# Mutating a minibinder against a polyketide cyclase

The target was a polyketide cyclase from Micromonosporaceae, possibly one domain of it: MTQVDRQKNHERAIRRMTEAFNSGEVDIVDELVEDTDDVEKTPMPGTSRDRLGLKLKIQHLRSAFPDGKFSIEEITSDGDTVTFRWKLEGTQRGRFLGKQASNRKVSFTGQDVVTFRDGKMVEHRSLDNKGGMLRSRFD

The starting design was an 80-residue minibinder: SIKDLIKELEKKLKDVKSKKSPKSAEKNEDKAEKVVEKLKDFPSFIVLPVLFSLLEVNADNKKISKVIQRLIIAFIKSRN

Predicted starting complex, target first:
Amino acid sequence: MTQVDRQKNHERAIRRMTEAFNSGEVDIVDELVEDTDDVEKTPMPGTSRDRLGLKLKIQHLRSAFPDGKFSIEEITSDGDTVTFRWKLEGTQRGRFLGKQASNRKVSFTGQDVVTFRDGKMVEHRSLDNKGGMLRSRFD
Amino acid sequence: SIKDLIKELEKKLKDVKSKKSPKSAEKNEDKAEKVVEKLKDFPSFIVLPVLFSLLEVNADNKKISKVIQRLIIAFIKSRN
Repeated sequence: MTQVDRQKNHERAIRRMTEAFNSGEVDIVDELVEDTDDVEKTPMPGTSRDRLGLKLKIQHLRSAFPDGKFSIEEITSDGDTVTFRWKLEGTQRGRFLGKQASNRKVSFTGQDVVTFRDGKMVEHRSLDNKGGMLRSRFD
Repeated sequence: SIKDLIKELEKKLKDVKSKKSPKSAEKNEDKAEKVVEKLKDFPSFIVLPVLFSLLEVNADNKKISKVIQRLIIAFIKSRN
């Protein structure tokens, strides 16, 4: 298998995670992510640094933005590392990152980095310490 | 009522946080778990935002945040 083929598989795994977020099927994390105690480098406050912490990070976003649509705007690979820029659009129905539910439409962008080993994610990091949160705009 | 259950949960978590004896803390953790069992009858889109808000507010207290994380996991598992 060539490096290009491995990188295509890595990017496919990232897209499958996005689909799982949008559908609410977080158990795919158990398939795609290595079961180690330090895979999640930027956990949500109060969560663990393993696969469970990543599942809770996803469930937290979904609880605050139940109509949320997560999309990948840019994805690039360098060796076994994938960097991707994402966008979340939804209505804030729950408290998130210290802000009460506004019940207004919001849009976030963020950038994450994932490292793969033997086809599984072994490290996940959000480059923004607040999970890629950006200023929301309302009309 | 869900409001009463949430208030009861917040009270039990506050009692765990008070750092009384280990036996008292364990009893209040058990009571918090029982309240979460009753919350399983309510929609996830109502309950989960509340539980994650409690986690966020208590994130700097490892003892309490660990308890809340367990409660969220239990709630999610009951829905799957």

All structures and outcomes here were computed, and none was tested experimentally.

The binder sat mainly on its third and fourth helices. From helix 3, Phe52 rested against target Leu56, Gln59, His60 and Ser63, while Glu56 hydrogen-bonded to the target backbone at Leu97 and Gly98. From helix 4, Gln69 hydrogen-bonded to target Ser48, Ile73 met target Leu52 and Leu56, and Ile76 met target Gln59.

1. Phe52Leu + Gln69Asn changed the ring lying against the target helix and the amide bonded to target Ser48. The predicted interface was far worse than that of the running best, still the starting design. No reliable pose emerged; both shorter side chains may have fallen short of their partners.

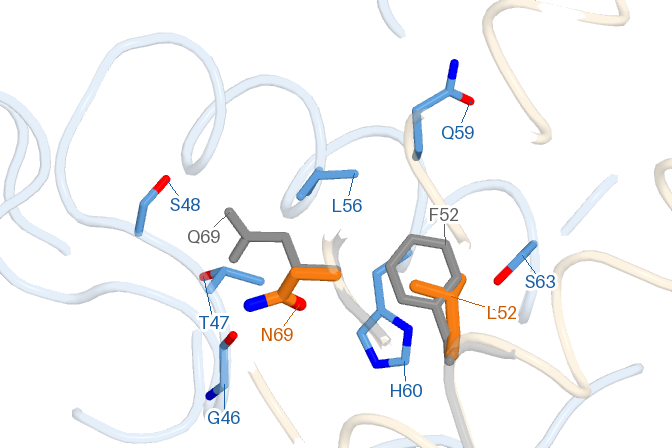
Phe52Leu + Gln69Asn overlaid on the earlier pose, with old side chains gray, new ones orange and target residues, including Ser48 and His60, blue. Each close-up shows one of several predicted models, with close polar atoms joined by dashes; the text goes by what most predictions agree on, which may be fewer bonds.

2. Phe52Ile + Ala59Gly + Ile72Leu altered the same ring, a loop residue touching target Pro45, and a helix 4 residue grazing target Leu56. The variant was predicted to impair binding severely. Its placement was uncertain, perhaps because branched isoleucine could not stand in for a flat ring.

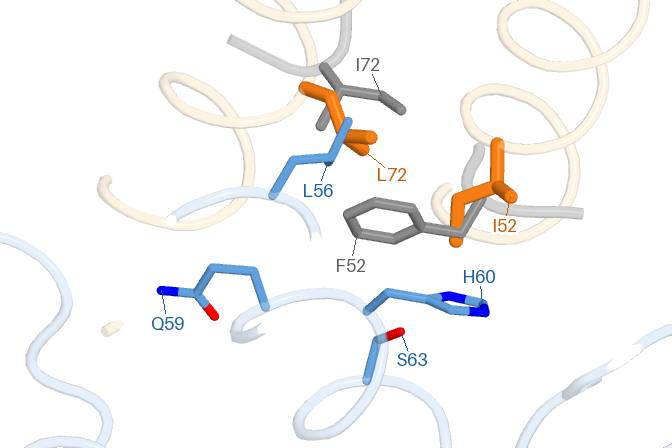
Phe52Ile + Ile72Leu with target Leu56, Gln59, His60 and Ser63.

3. Glu56Lys + Ile73Leu reversed the charge facing target Leu97 and Gly98 and reshaped the contact with target Leu52 and Leu56. Predicted binding went down sharply, leaving no trustworthy pose. Lysine cannot accept hydrogen bonds from backbone amides, which was one plausible cause.

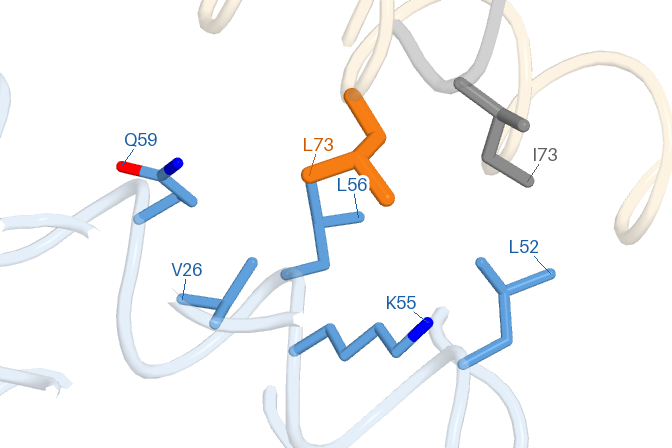
Ile73Leu with target Leu52, Lys55 and Leu56.

4. Leu48His + Phe52Leu + Ser65Gly changed a helix 3 residue brushing target Ser63, the central ring, and a helix 4 contact with target Gly46. The variant was notable for a large loss of expected binding. It found no convincing placement; losing the ring and loosening a helix with glycine could both have contributed.

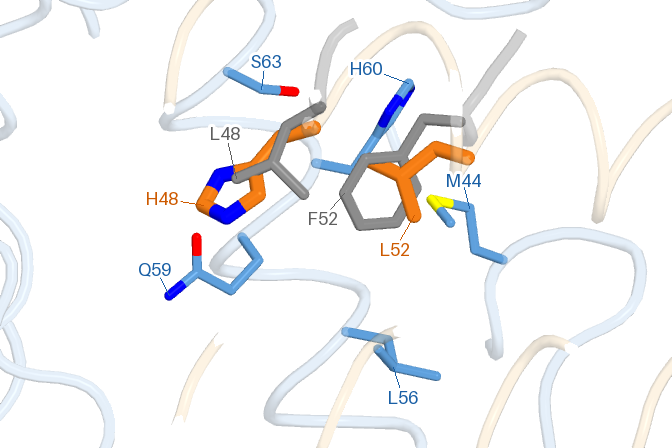
Leu48His + Phe52Leu with target Met44, His60 and Ser63.

5. Leu48Met + Phe52Tyr revisited two residues bordering target Ser63. The modelled interface was far poorer than that of the running best, and its contacts were uncertain. Tyrosine adds only a hydroxyl, so the site may have lacked room for one, although methionine could not be excluded as the cause.

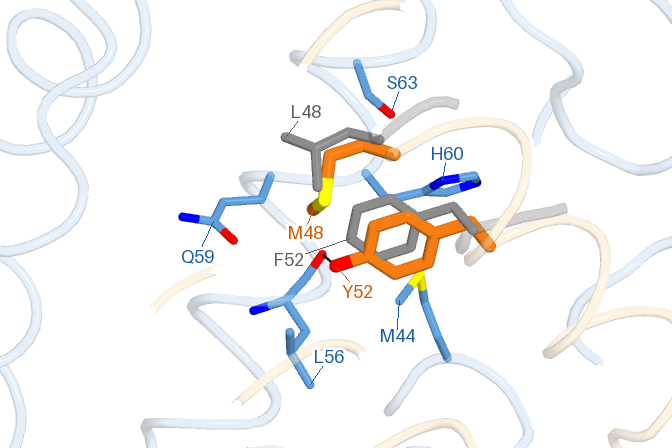
Leu48Met + Phe52Tyr with target Leu56, His60 and Ser63.

6. Phe52Ala + Leu55Phe + Gln69Arg replaced the ring, a helix 3 leucine against target Gly46, and the partner of target Ser48. Together they probably weakened binding greatly, according to the prediction. No dependable pose remained, possibly because alanine left a hollow while the larger residues crowded the target loop.

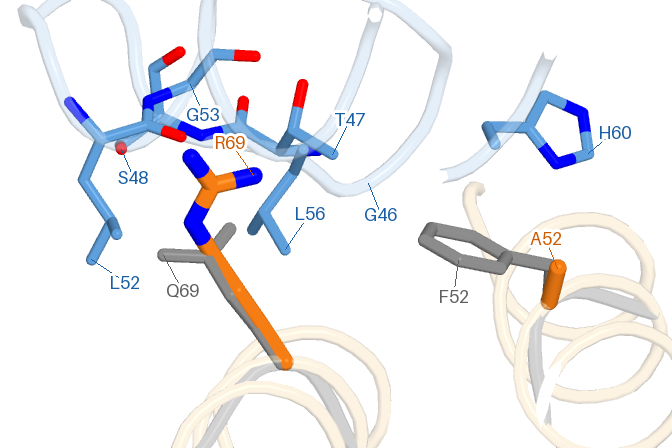
Phe52Ala + Gln69Arg overlaid on the earlier pose, with target Ser48, Leu56 and His60.

7. Phe45Asn + Leu55Thr + Ser65Ala changed a helix 3 residue without lasting target contact and two residues against target Gly46. Predicted binding went up, and this became the running best. Thr55 and Ala65 still met Gly46, Asn45 had no steady partner, and binder Glu56 gained packing and a hydrogen bond with target His60. Smaller side chains may have let the binder settle closer, but no mutation was isolated.

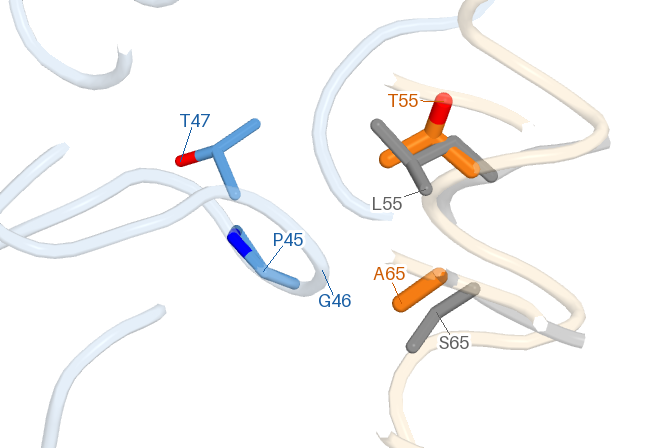
Leu55Thr + Ser65Ala with target Pro45, Gly46 and Thr47.

8. Gln69Lys + Ile72Val + Ile73Leu altered helix 4 where it met target Ser48, Leu56 and Leu52. This combination was instructive because computed binding fell steeply. The pose was unresolved; lysine presumably could not replace an amide that both donates and accepts hydrogen bonds.

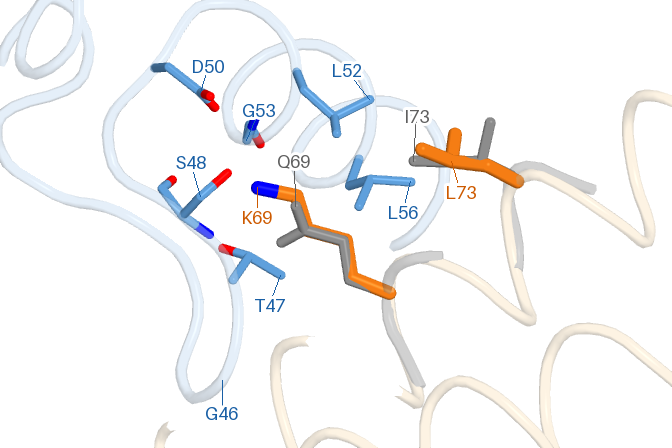
Gln69Lys + Ile73Leu overlaid on the earlier pose, with target Ser48, Leu52 and Leu56.

9. Ile73Ala alone trimmed the side chain touching target Leu52. The predicted interface was better than that of the running best, and the mutation was kept. Ala73 still touched Leu52, while binder Gln69 gained packing against target Thr47 and Ser48. Less bulk probably let helix 4 sit more snugly against that loop.

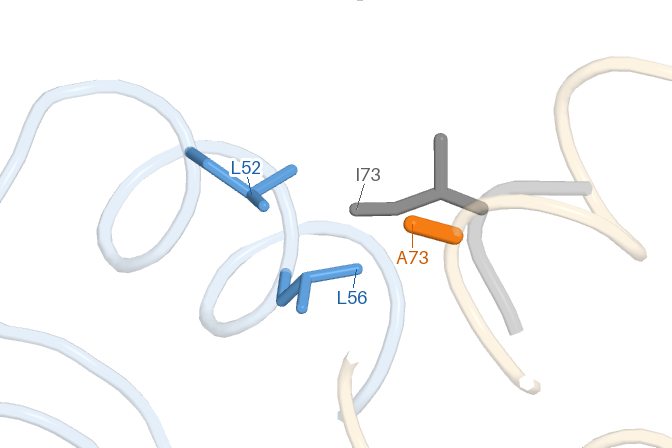
Ile73Ala with target Leu52 and Leu56.

10. Leu48Asp + Pro49Ala + Thr55Ala changed two helix 3 residues beside target Ser63 and one against target Gly46. The variant was expected to impair binding badly, and it could not be placed reliably. An unpaired charge or lost packing might have been responsible.

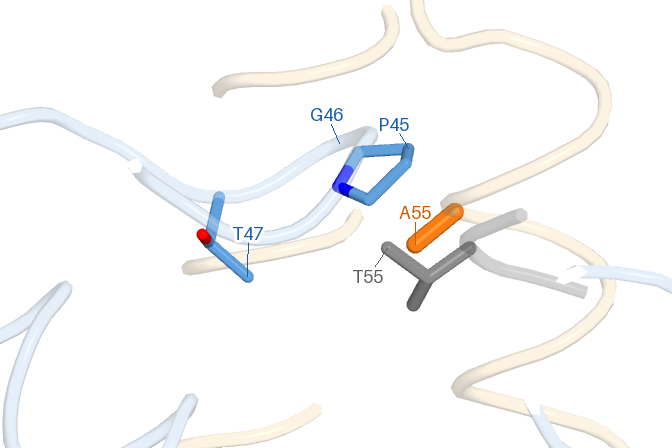
Thr55Ala with target Pro45, Gly46 and Thr47.

11. Pro49Leu + Phe52Ala + Val57Ile replaced the proline against target Ser63, the central ring, and a helix 3 valine with no steady target partner. Modelled binding dropped a long way. No clear pose survived, and removal of the ring's broad contact seemed the likeliest reason.

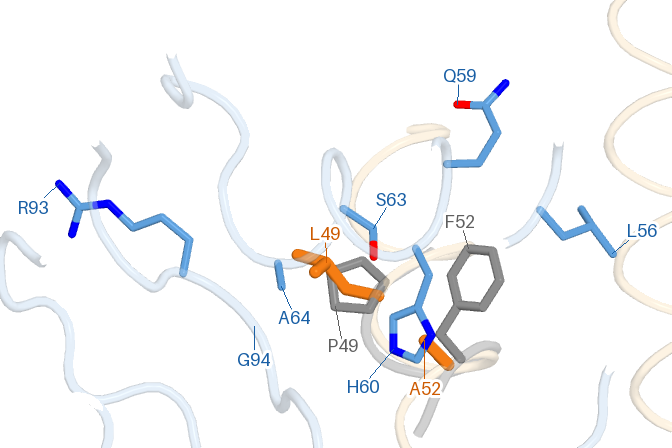
Pro49Leu + Phe52Ala overlaid on the earlier pose, with target His60, Ser63 and Gly94.

12. Phe52Trp + Gln69Arg + Ile72Arg enlarged three residues around target Leu56, including the partner of target Ser48. What merited attention was a steep decline in predicted binding. The contacts were unresolved, but added bulk and two nearby positive charges may have prevented close approach.

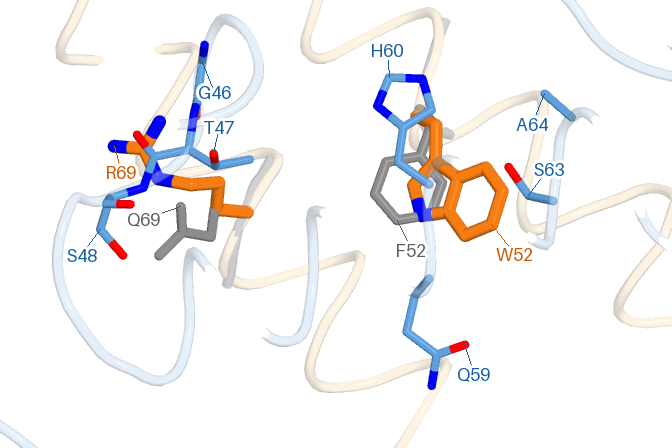
Phe52Trp + Gln69Arg overlaid on the earlier pose, with target Ser48, Gln59 and His60.

13. Pro49Ile + Val57Asp changed the proline touching target Ser63 and the unengaged valine. The computed interface was better than that of the running best, so both were carried forward. Ile49 met target Ser63 and Gly94, and Asp57 formed a salt bridge with target Arg95. Wider packing, charge pairing or both could have explained the gain.

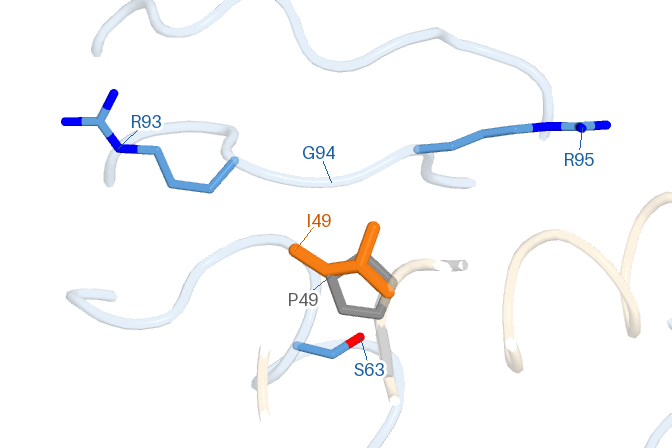
Pro49Ile with target Ser63, Gly94 and Arg95.

14. Phe52Val + Glu56Ala + Asp57Asn removed the ring and both acids then paired with target Arg95. The prediction was that binding suffered heavily. No credible pose was found, consistent with losing packing, salt bridges and hydrogen bonds at once.

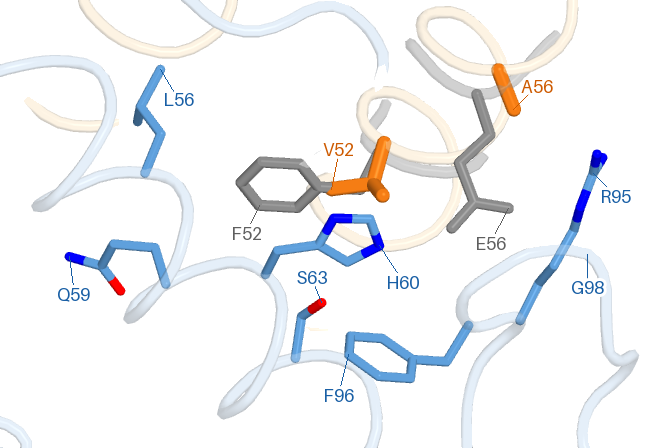
Phe52Val + Glu56Ala overlaid on the earlier pose, with target His60, Arg95 and Gly98.

15. Phe52Tyr + Ser53Arg + Glu56Arg altered the ring, a helix 3 serine grazing target Arg95, and the glutamate paired with that arginine. Expected binding went far down. Placement was uncertain, and the two new arginines may have repelled target Arg95.

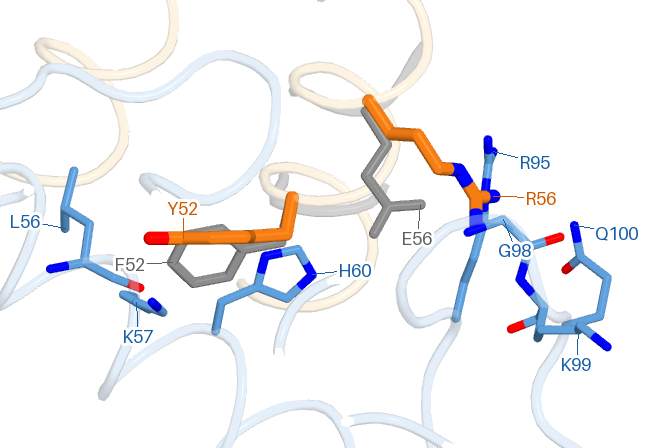
Phe52Tyr + Glu56Arg overlaid on the earlier pose, with target Lys57, His60 and Arg95.

16. Glu56Leu + Ala73Val replaced the acid contacting target His60, Arg95, Leu97 and Gly98, and the alanine against target Leu52. The pair deserved a look for its much weaker predicted binding. It gave no reliable pose; leucine could not supply the acid's hydrogen bonds, and valine may have restored unwanted bulk.

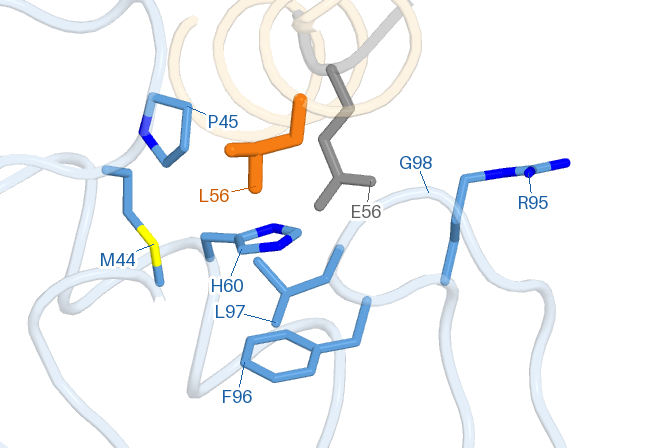
Glu56Leu with target His60, Arg95, Leu97 and Gly98.

17. Ile49Asn + Thr55Leu + Asn80Lys changed the contact with target Ser63 and Gly94, a contact with target Gly46, and the binder's unengaged last residue. The predicted interface was better than that of the running best, and all three were kept. Asn49 added hydrogen bonds to target Ser63 and the Arg95 backbone, Leu55 met target Gly46, and binder Ser53 settled against target Arg95. Lys80 formed a salt bridge with target Asp27, though close to the like-charged target Lys55. The new polar contacts plausibly outweighed that repulsion.

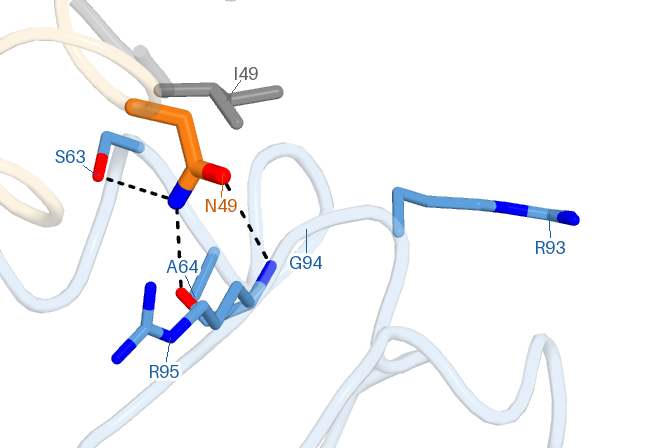
Ile49Asn with target Ser63, Gly94 and Arg95.

Variant 17 was the best overall, with a confidently modelled interface and far better predicted binding than the start: SIKDLIKELEKKLKDVKSKKSPKSAEKNEDKAEKVVEKLKDFPSNIVLNVLFSLLEDNADNKKIAKVIQRLIAAFIKSRK

It carried Phe45Asn + Pro49Asn + Val57Asp + Ser65Ala + Ile73Ala + Asn80Lys. Position 55 had returned to leucine, and Asn45 now touched target Ser63.

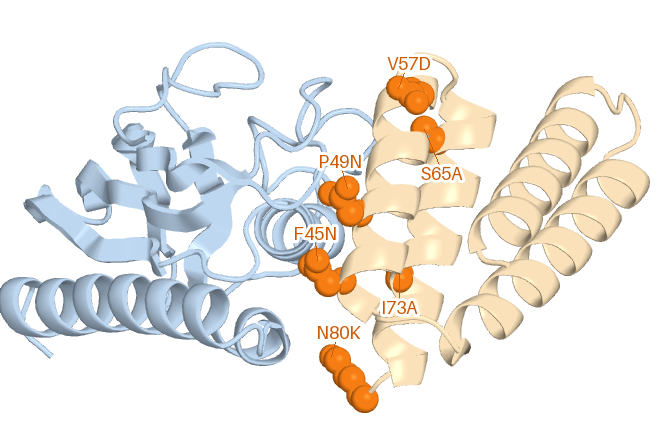
The final complex, with the target pale blue, the binder pale orange and side chains differing from the start as orange spheres.

The predictions favored keeping three binder anchors: Phe52 against target Leu56, Gln59 and His60; Glu56 bonded to target His60 and the Leu97 and Gly98 backbone; and Gln69 bonded to target Ser48. Every variant replacing one fared far worse, even with a similar residue, although none was replaced alone.

Around these anchors, the predictions favored a small residue at binder position 73, the only gain traced to a single mutation. In combination, they also favored alanine at 65 against target Gly46, an amide at 49 for target Ser63, an acid at 57 for target Arg95 and lysine at 80 for target Asp27, while 55 accepted leucine or threonine. They argued against reshaping the central ring, adding bulk where helix 4 met the target, and placing positive charge near target Arg95.